# Mutating a nanobody against Protein BUD31 homolog

The target is Protein BUD31 homolog.

Target sequence: MPKVRRSRKPPPDGWELIEPTLEELEQKMREAETESHEGKRKVEALWPIFKIHNQKSRYIYDLFHRRKAISRELYDFCLQEKIADQNLIAKWKKQGYENLCCLRCIQTRDTNFGTSCICRVPKSKLEEGRIVECVHCGCRGCSG

Starting nanobody, numbered sequentially along the chain: EVQLVESGGGLVQAGGSLRLSCVASGIDSDLNYMAWYRQPPGNERDWVATIIYNLPNYADSVKGRFTVSRDNAKNTLYLQMNSLEPEDTATYYCWDILDDIWGQGTLVTVSS

Here is the predicted structure of the unmutated complex.
Amino acid sequence: MPKVRRSRKPPPDGWELIEPTLEELEQKMREAETESHEGKRKVEALWPIFKIHNQKSRYIYDLFHRRKAISRELYDFCLQEKIADQNLIAKWKKQGYENLCCLRCIQTRDTNFGTSCICRVPKSKLEEGRIVECVHCGCRGCSG
Amino acid sequence: EVQLVESGGGLVQAGGSLRLSCVASGIDSDLNYMAWYRQPPGNERDWVATIIYNLPNYADSVKGRFTVSRDNAKNTLYLQMNSLEPEDTATYYCWDILDDIWGQGTLVTVSS
């Protein structure tokens, strides 16, 4: 069965074209859940979840805003069904946030600097040889 | 200010069921970034389940037995626990991942 919510209305036209990719991403998350966590730090336990959440939202964002490949109706359906993160997409539309990995990285109270996560610091502002690793998703930088 | 209060814990026989509730107050969010963790006696806090937007995720040890859900009208996160075993004995915590707020916990004891 597809993971599409059972409803009294059929999904909008075009759903059959995007559903396989969405199912693939969800399967990748389930595979990540079954991997051993032995030896992993606690912060690494959620990295796959945040990565896949980003990928699902990016897929829908790209289809609608960049490629113009899906209708407004189908895009709105994806937001209403919480398939894609409307708040994350809104940040991607703002200068400097086009590649934001997740919303946690811009919450200032979670960092030692009292600012955004280290993955938000441009490489030009980092000391040579500094290793960047997002504590929430493991990315190597998302500032631009 | 966000506050999370868990309830619904108690003593239950193996094979039984419980539903835990986590009531959120002082928030504008739709509980879109939420998780359940548990701390067995004398052990570290372990991940149980996460629900981010429409996608729930589960630790292998609870998959198929536990279900996470939410009711936005009540600002409440739920954990339905079925087929409970003594190994599920722990204090259960809800976590608002985005705001980094934890509840105080609710104790579940599963007897043989």

All structures and outcomes here are computed predictions, and none has been confirmed by experiment.

## Step 1: aspartate 30 to serine

For aspartate 30 to serine, the model expects binding to fall sharply relative to the starting design. That design stays as the template, meaning the best design so far, on which each mutation is made.

The binder's Asp30, in CDR1, only grazes target Lys82, yet with serine the nanobody cannot be placed reliably on the target. Lost charge attraction may contribute, but so marginal a contact does not explain the size of the effect.

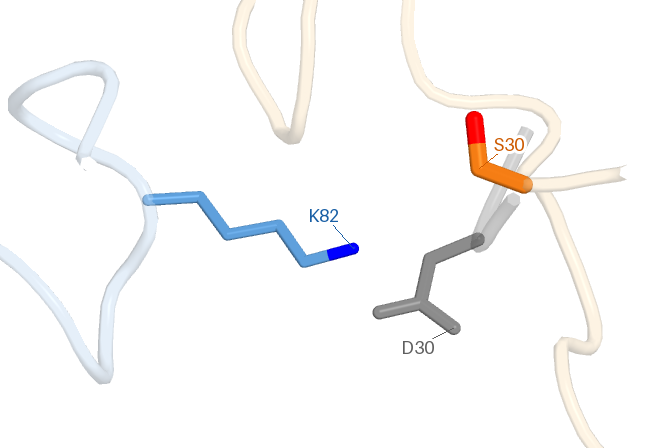
Aspartate 30 to serine, overlaid on the template's pose near target Lys82, with the old side chain gray, the new one orange and the target blue. The close-ups each come from a single predicted structure, whose polar contacts are dashed; the text counts only contacts that most of the models share.

## Step 2: isoleucine 52 to threonine

With isoleucine 52 mutated to threonine, the interface is predicted to become far weaker. The binder's Ile52, in CDR2, rests against Ile49, Phe50 and His53 on a target helix, whereas the variant has no dependable pose. Threonine is also branched, but it is smaller and carries a hydroxyl, so it probably covers this largely nonpolar patch poorly. The template keeps isoleucine.

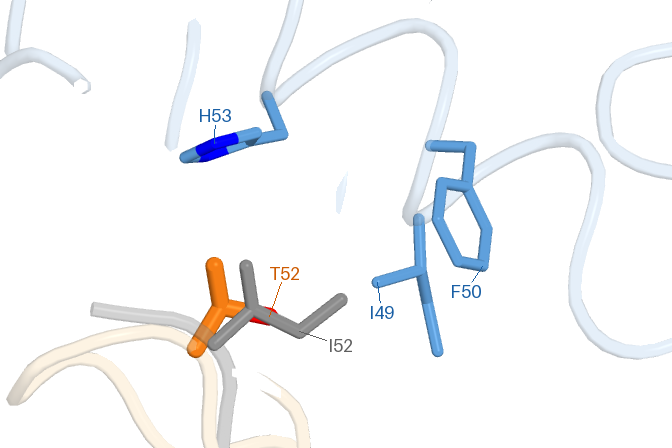
Isoleucine 52 to threonine, overlaid on the template's pose, with target Ile49, Phe50 and His53.

## Step 3: tyrosine 53 to arginine

The mutation is tyrosine 53 to arginine, and predicted binding is greatly weakened relative to the template. In CDR2, Tyr53 lies against target His53, Lys82, Ala84 and Asp85, and hydrogen bonds to Asp85. Arginine could in principle pair with that aspartate, but no convincing complex emerges. Its positive charge may be unwelcome beside target Lys82, and the mutation is dropped.

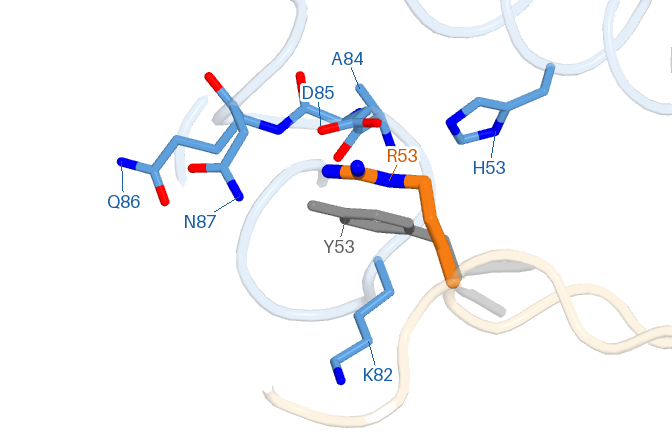
Tyrosine 53 to arginine, overlaid on the template's pose, with target His53, Lys82, Ala84 and Asp85.

## Step 4: leucine 98 to valine

For leucine 98 to valine, the model expects binding to fall steeply. Leu98 in CDR3 nestles against target Leu103, Arg104 and Gln107, and with valine the binder's placement becomes uncertain. Valine is one carbon shorter and branches closer to the backbone, which suggests that reach and shape matter here as well as hydrophobicity. Leucine stays.

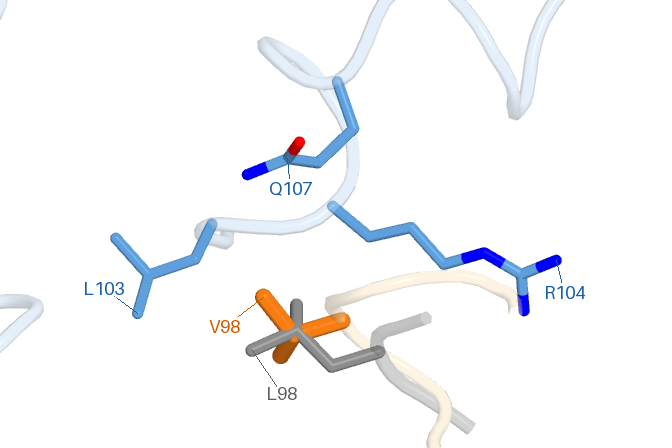
Leucine 98 to valine, with target Leu103, Arg104 and Gln107.

## Step 5: tyrosine 33 to phenylalanine

With tyrosine 33 mutated to phenylalanine, the modelled interface becomes much weaker. Tyr33 in CDR1 contacts target Phe50, His53 and Leu103, and hydrogen bonds to His53 and Asp85. Phenylalanine keeps the ring and lacks only the hydroxyl, yet it yields no reliable pose. The hydroxyl's hydrogen bonding therefore appears important, and the template retains tyrosine.

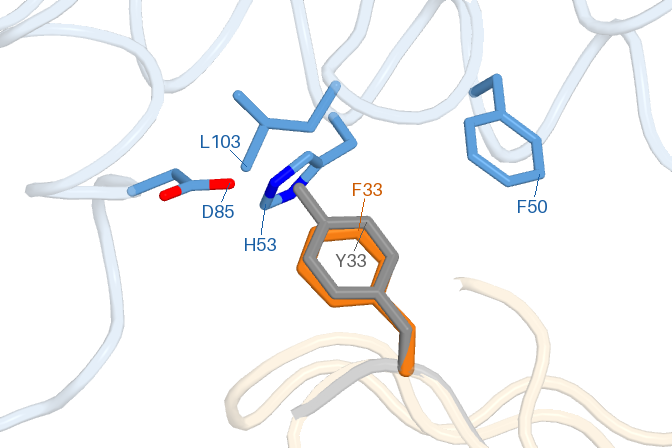
Tyrosine 33 to phenylalanine, overlaid on the template's pose, with target Phe50, His53, Asp85 and Leu103.

## Step 6: aspartate 100 to lysine

The mutation is aspartate 100 to lysine, and computed binding is far poorer than the template's. Asp100 in CDR3 sits near target Asp110, so reversing its charge might seem to turn repulsion into attraction. However, the model finds no trustworthy arrangement for the variant. This part of the target also carries Arg104 and Arg109, and a lysine may meet more repulsion than it relieves. Aspartate is kept.

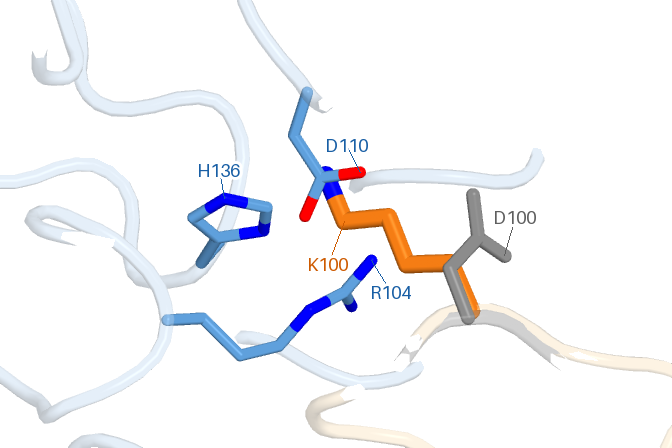
Aspartate 100 to lysine, overlaid on the template's pose, with target Arg104, Asp110 and His136.

## Step 7: aspartate 30 to arginine

For aspartate 30 to arginine, the model expects a large fall in binding. The light touch between this CDR1 position and target Lys82 gives way to an uncertain pose, and the template is unchanged. Both serine and arginine remove a negative charge, so that charge, or an influence of aspartate on loop shape, may matter more than the contact suggests.

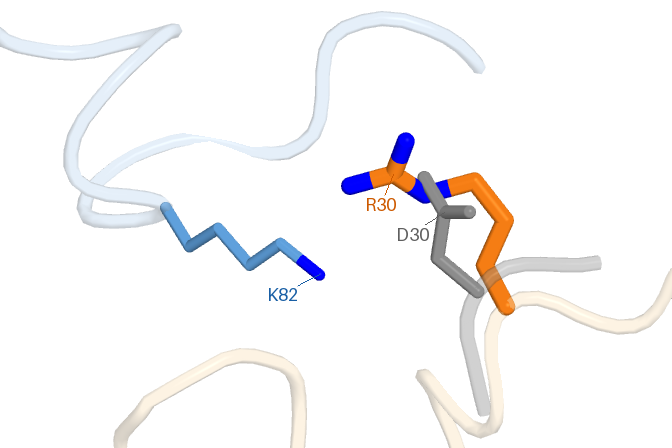
Aspartate 30 to arginine, overlaid on the template's pose, with target Lys82.

## Step 8: tyrosine 33 to proline

With tyrosine 33 mutated to proline, the interface is expected to become far weaker. Proline offers neither the aromatic surface that meets target Phe50, His53 and Leu103 nor a hydroxyl for His53 and Asp85, and it may also distort the CDR1 backbone. As with phenylalanine, the binder cannot be positioned with confidence, and tyrosine remains.

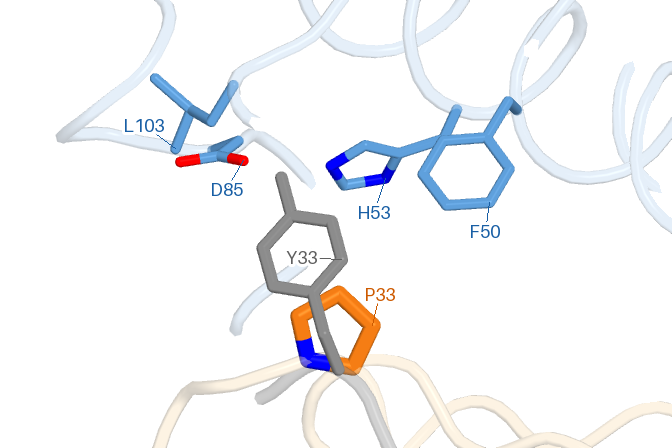
Tyrosine 33 to proline, overlaid on the template's pose, with target Phe50, His53, Asp85 and Leu103.

## Step 9: tyrosine 53 to leucine

The mutation is tyrosine 53 to leucine, and predicted binding is improved relative to the template. Leucine keeps this CDR2 position against target His53, Lys82 and Asp85, while giving up the Ala84 contact and the hydrogen bond to Asp85.

Its neighbours adjust. Binder Asn32 gains packing with target Lys82, binder Tyr33 with target Asp85, and binder Leu55 with target His53. Tyr33 loses both its packing and its hydrogen bond with His53, and binder Thr50 leaves target Ile49. The hydrogen bond from position 53 seems dispensable when an uncharged side chain fills the space, although no single contact accounts for the gain. This variant becomes the template.

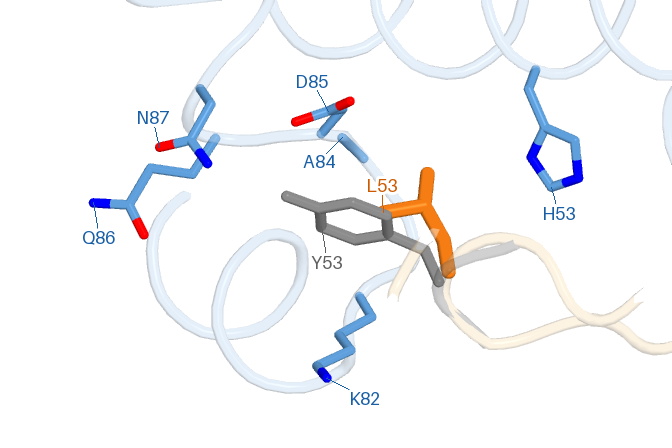
Tyrosine 53 to leucine, with target His53, Lys82, Ala84 and Asp85.

## Step 10: aspartate 100 to tryptophan

For aspartate 100 to tryptophan, the model expects binding to drop far below that of the new template. There, binder Asp100 is still near target Asp110, but it also lies against target Arg104 and forms a salt bridge with it.

The variant adopts a different pose, in which Trp100 contacts target Leu17, Leu63 and Ala69 and hydrogen bonds to the Leu17 backbone. Together with the lysine result, this suggests that an acidic partner for Arg104 helps hold the original arrangement. The template keeps aspartate.

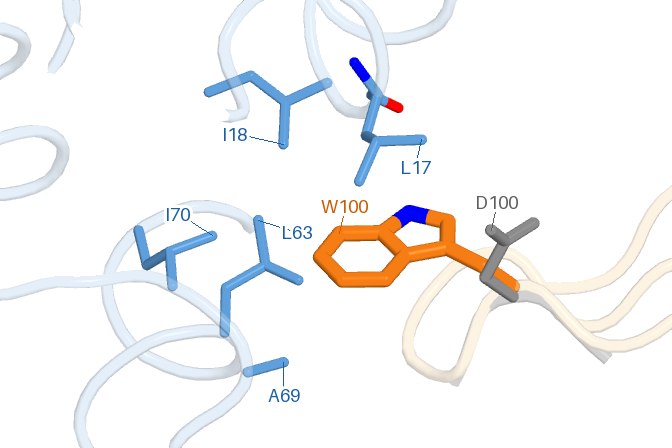
Aspartate 100 to tryptophan, with the template overlaid on the variant's pose near target Leu17, Leu63 and Ala69.

## Step 11: isoleucine 97 to glutamine

With isoleucine 97 mutated to glutamine, the computed interface becomes much weaker. Ile97 in CDR3 leans on target Phe50, and its backbone hydrogen bonds to target Arg104. Glutamine could make the same backbone bond, but the variant has no well-defined pose. A flexible, polar side chain is probably a poor partner for the phenylalanine ring, and the mutation is set aside.

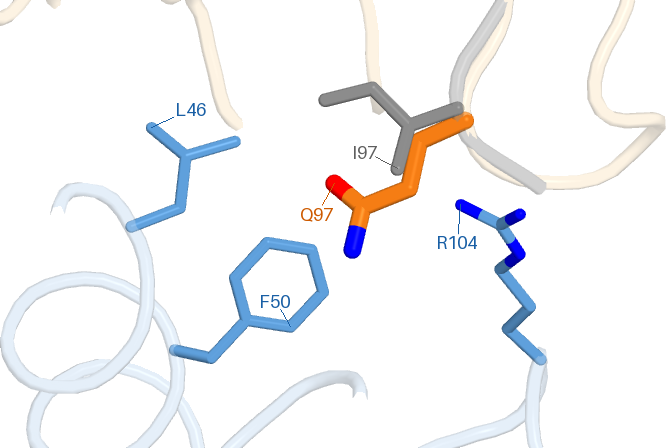
Isoleucine 97 to glutamine, overlaid on the template's pose, with target Leu46, Phe50 and Arg104.

## Step 12: asparagine 32 to serine

The mutation is asparagine 32 to serine, and predicted binding is essentially unchanged from the template. Asn32 in CDR1 both hydrogen bonds to target Lys82 and packs against it. The smaller serine preserves only the hydrogen bond, which suggests that the packing adds little. With no clear gain, asparagine stays.

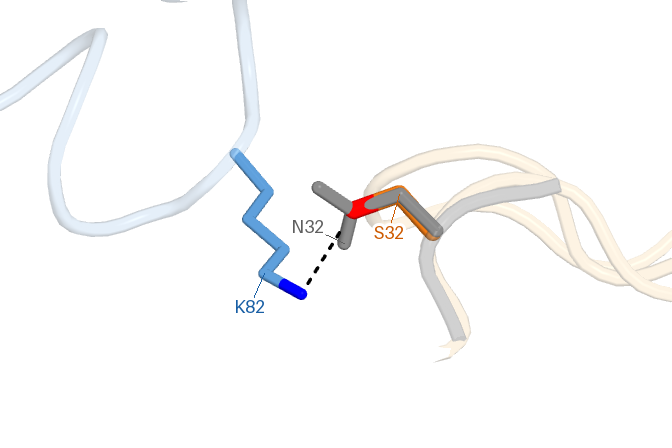
Asparagine 32 to serine, with target Lys82.

## Step 13: isoleucine 97 to phenylalanine

For isoleucine 97 to phenylalanine, the model expects binding to fall markedly. Where isoleucine meets target Phe50 and bonds through its backbone to target Arg104, the aromatic variant gives no credible complex. Since both a polar and a larger nonpolar replacement fare badly, this CDR3 site probably depends on isoleucine's compact shape as well as its hydrophobicity. The template is unchanged.

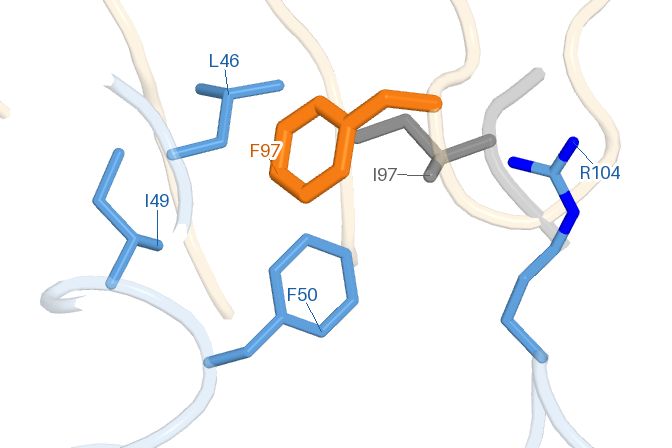
Isoleucine 97 to phenylalanine, with target Leu46, Ile49, Phe50 and Arg104.

## Step 14: proline 56 to lysine

With proline 56 mutated to lysine, the interface is predicted to become stronger. The binder's Pro56, in CDR2, only brushes target Glu33, and the lysine makes similarly faint contact with target Met29 and Ile49.

The clearer changes lie elsewhere. Binder Tyr33 regains its packing and hydrogen bond with target His53 and picks up contact with Leu103, while losing its packing against Asp85. Packing also disappears between binder Asn32 and target Lys82, and between binder Trp47 and target Ile49. The lysine's own contacts do not explain the improvement; removing proline's backbone constraint may let the loops settle differently. This variant, which also carries Leu53, becomes the template.

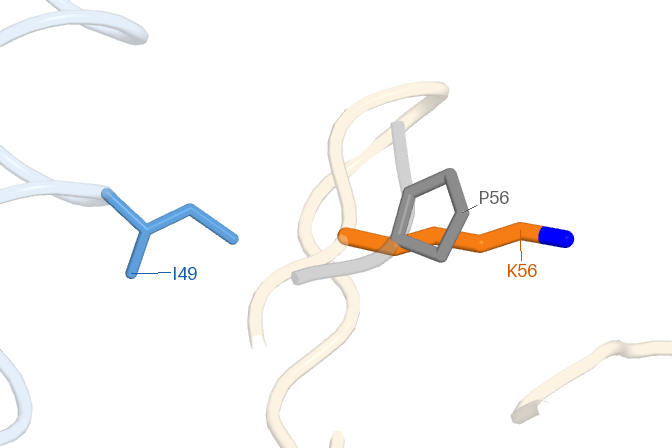
Proline 56 to lysine, with target Ile49.

## Step 15: asparagine 54 to glycine

The mutation is asparagine 54 to glycine, and modelled binding is severely weakened relative to the template. Asn54 in CDR2 hydrogen bonds to the target's Lys56, rests against target Lys82, and shares a backbone-to-backbone hydrogen bond with Lys82. With glycine, the pose is unresolved. Removing the side chain probably costs direct contacts and loosens the loop that presents the backbone bond. Asparagine is retained.

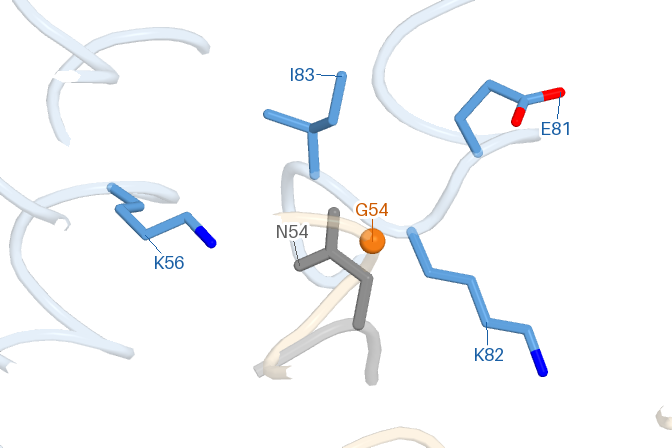
Asparagine 54 to glycine, with target Lys56, Glu81, Lys82 and Ile83.

## Step 16: leucine 53 to tyrosine

For leucine 53 to tyrosine, the model expects binding to hold roughly steady. In this background, both CDR2 side chains contact target His53, Lys82, Ala84 and Asp85, and tyrosine restores the hydrogen bond to Asp85. Binder Thr50 gains contact with target Leu46 and binder Leu55 with target Met29, while binder Tyr33 loses target Leu103.

Leucine's earlier advantage is no longer evident once the binder carries Lys56, so the two mutations appear not to be additive. The template keeps leucine.

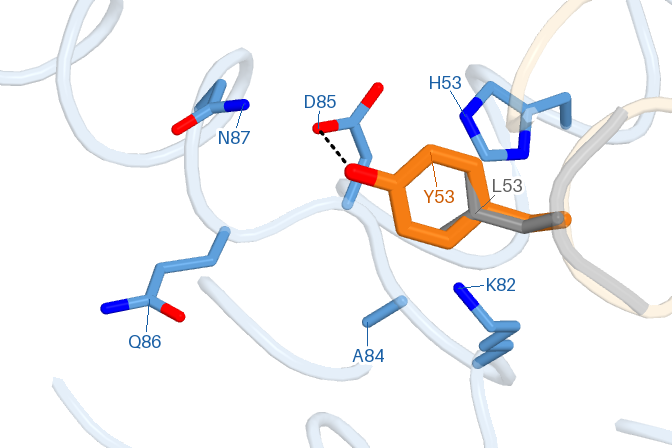
Leucine 53 to tyrosine, with target His53, Lys82, Ala84 and Asp85.

## The resulting design and what the predictions favor

The best design overall carries tyrosine 53 to leucine and proline 56 to lysine. It is predicted to bind far better than the starting nanobody, and its interface is modelled with confidence.

Final sequence: EVQLVESGGGLVQAGGSLRLSCVASGIDSDLNYMAWYRQPPGNERDWVATIILNLKNYADSVKGRFTVSRDNAKNTLYLQMNSLEPEDTATYYCWDILDDIWGQGTLVTVSS

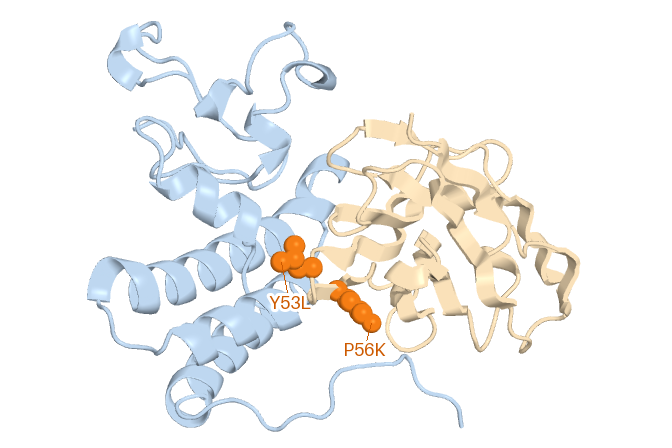
The final complex, with the target pale blue, the binder pale orange, and the mutated binder side chains Leu53 and Lys56 as orange spheres.

The predictions favor closely fitted nonpolar side chains at the core: binder Ile52 against target Ile49, Phe50 and His53, binder Ile97 against target Phe50 and Arg104, and binder Leu98 against target Leu103 and Arg104. Polar anchors accompany them. Binder Tyr33 hydrogen bonds to target His53 and Asp85, binder Asn54 engages target Lys56 and Lys82, and binder Asp100 pairs with target Arg104 despite the nearby Asp110. Aspartate is also preferred at binder position 30, for reasons the contacts leave unclear.

Elsewhere the binder has some latitude. Position 32 accepts asparagine or serine, position 56 favors lysine over proline, and with that lysine present, position 53 accepts leucine or tyrosine. The predictions argue against reshaping the core side chains or making them polar, removing the Tyr33 hydroxyl or the Asn54 side chain, replacing the aspartates at 30 and 100, and putting arginine at position 53.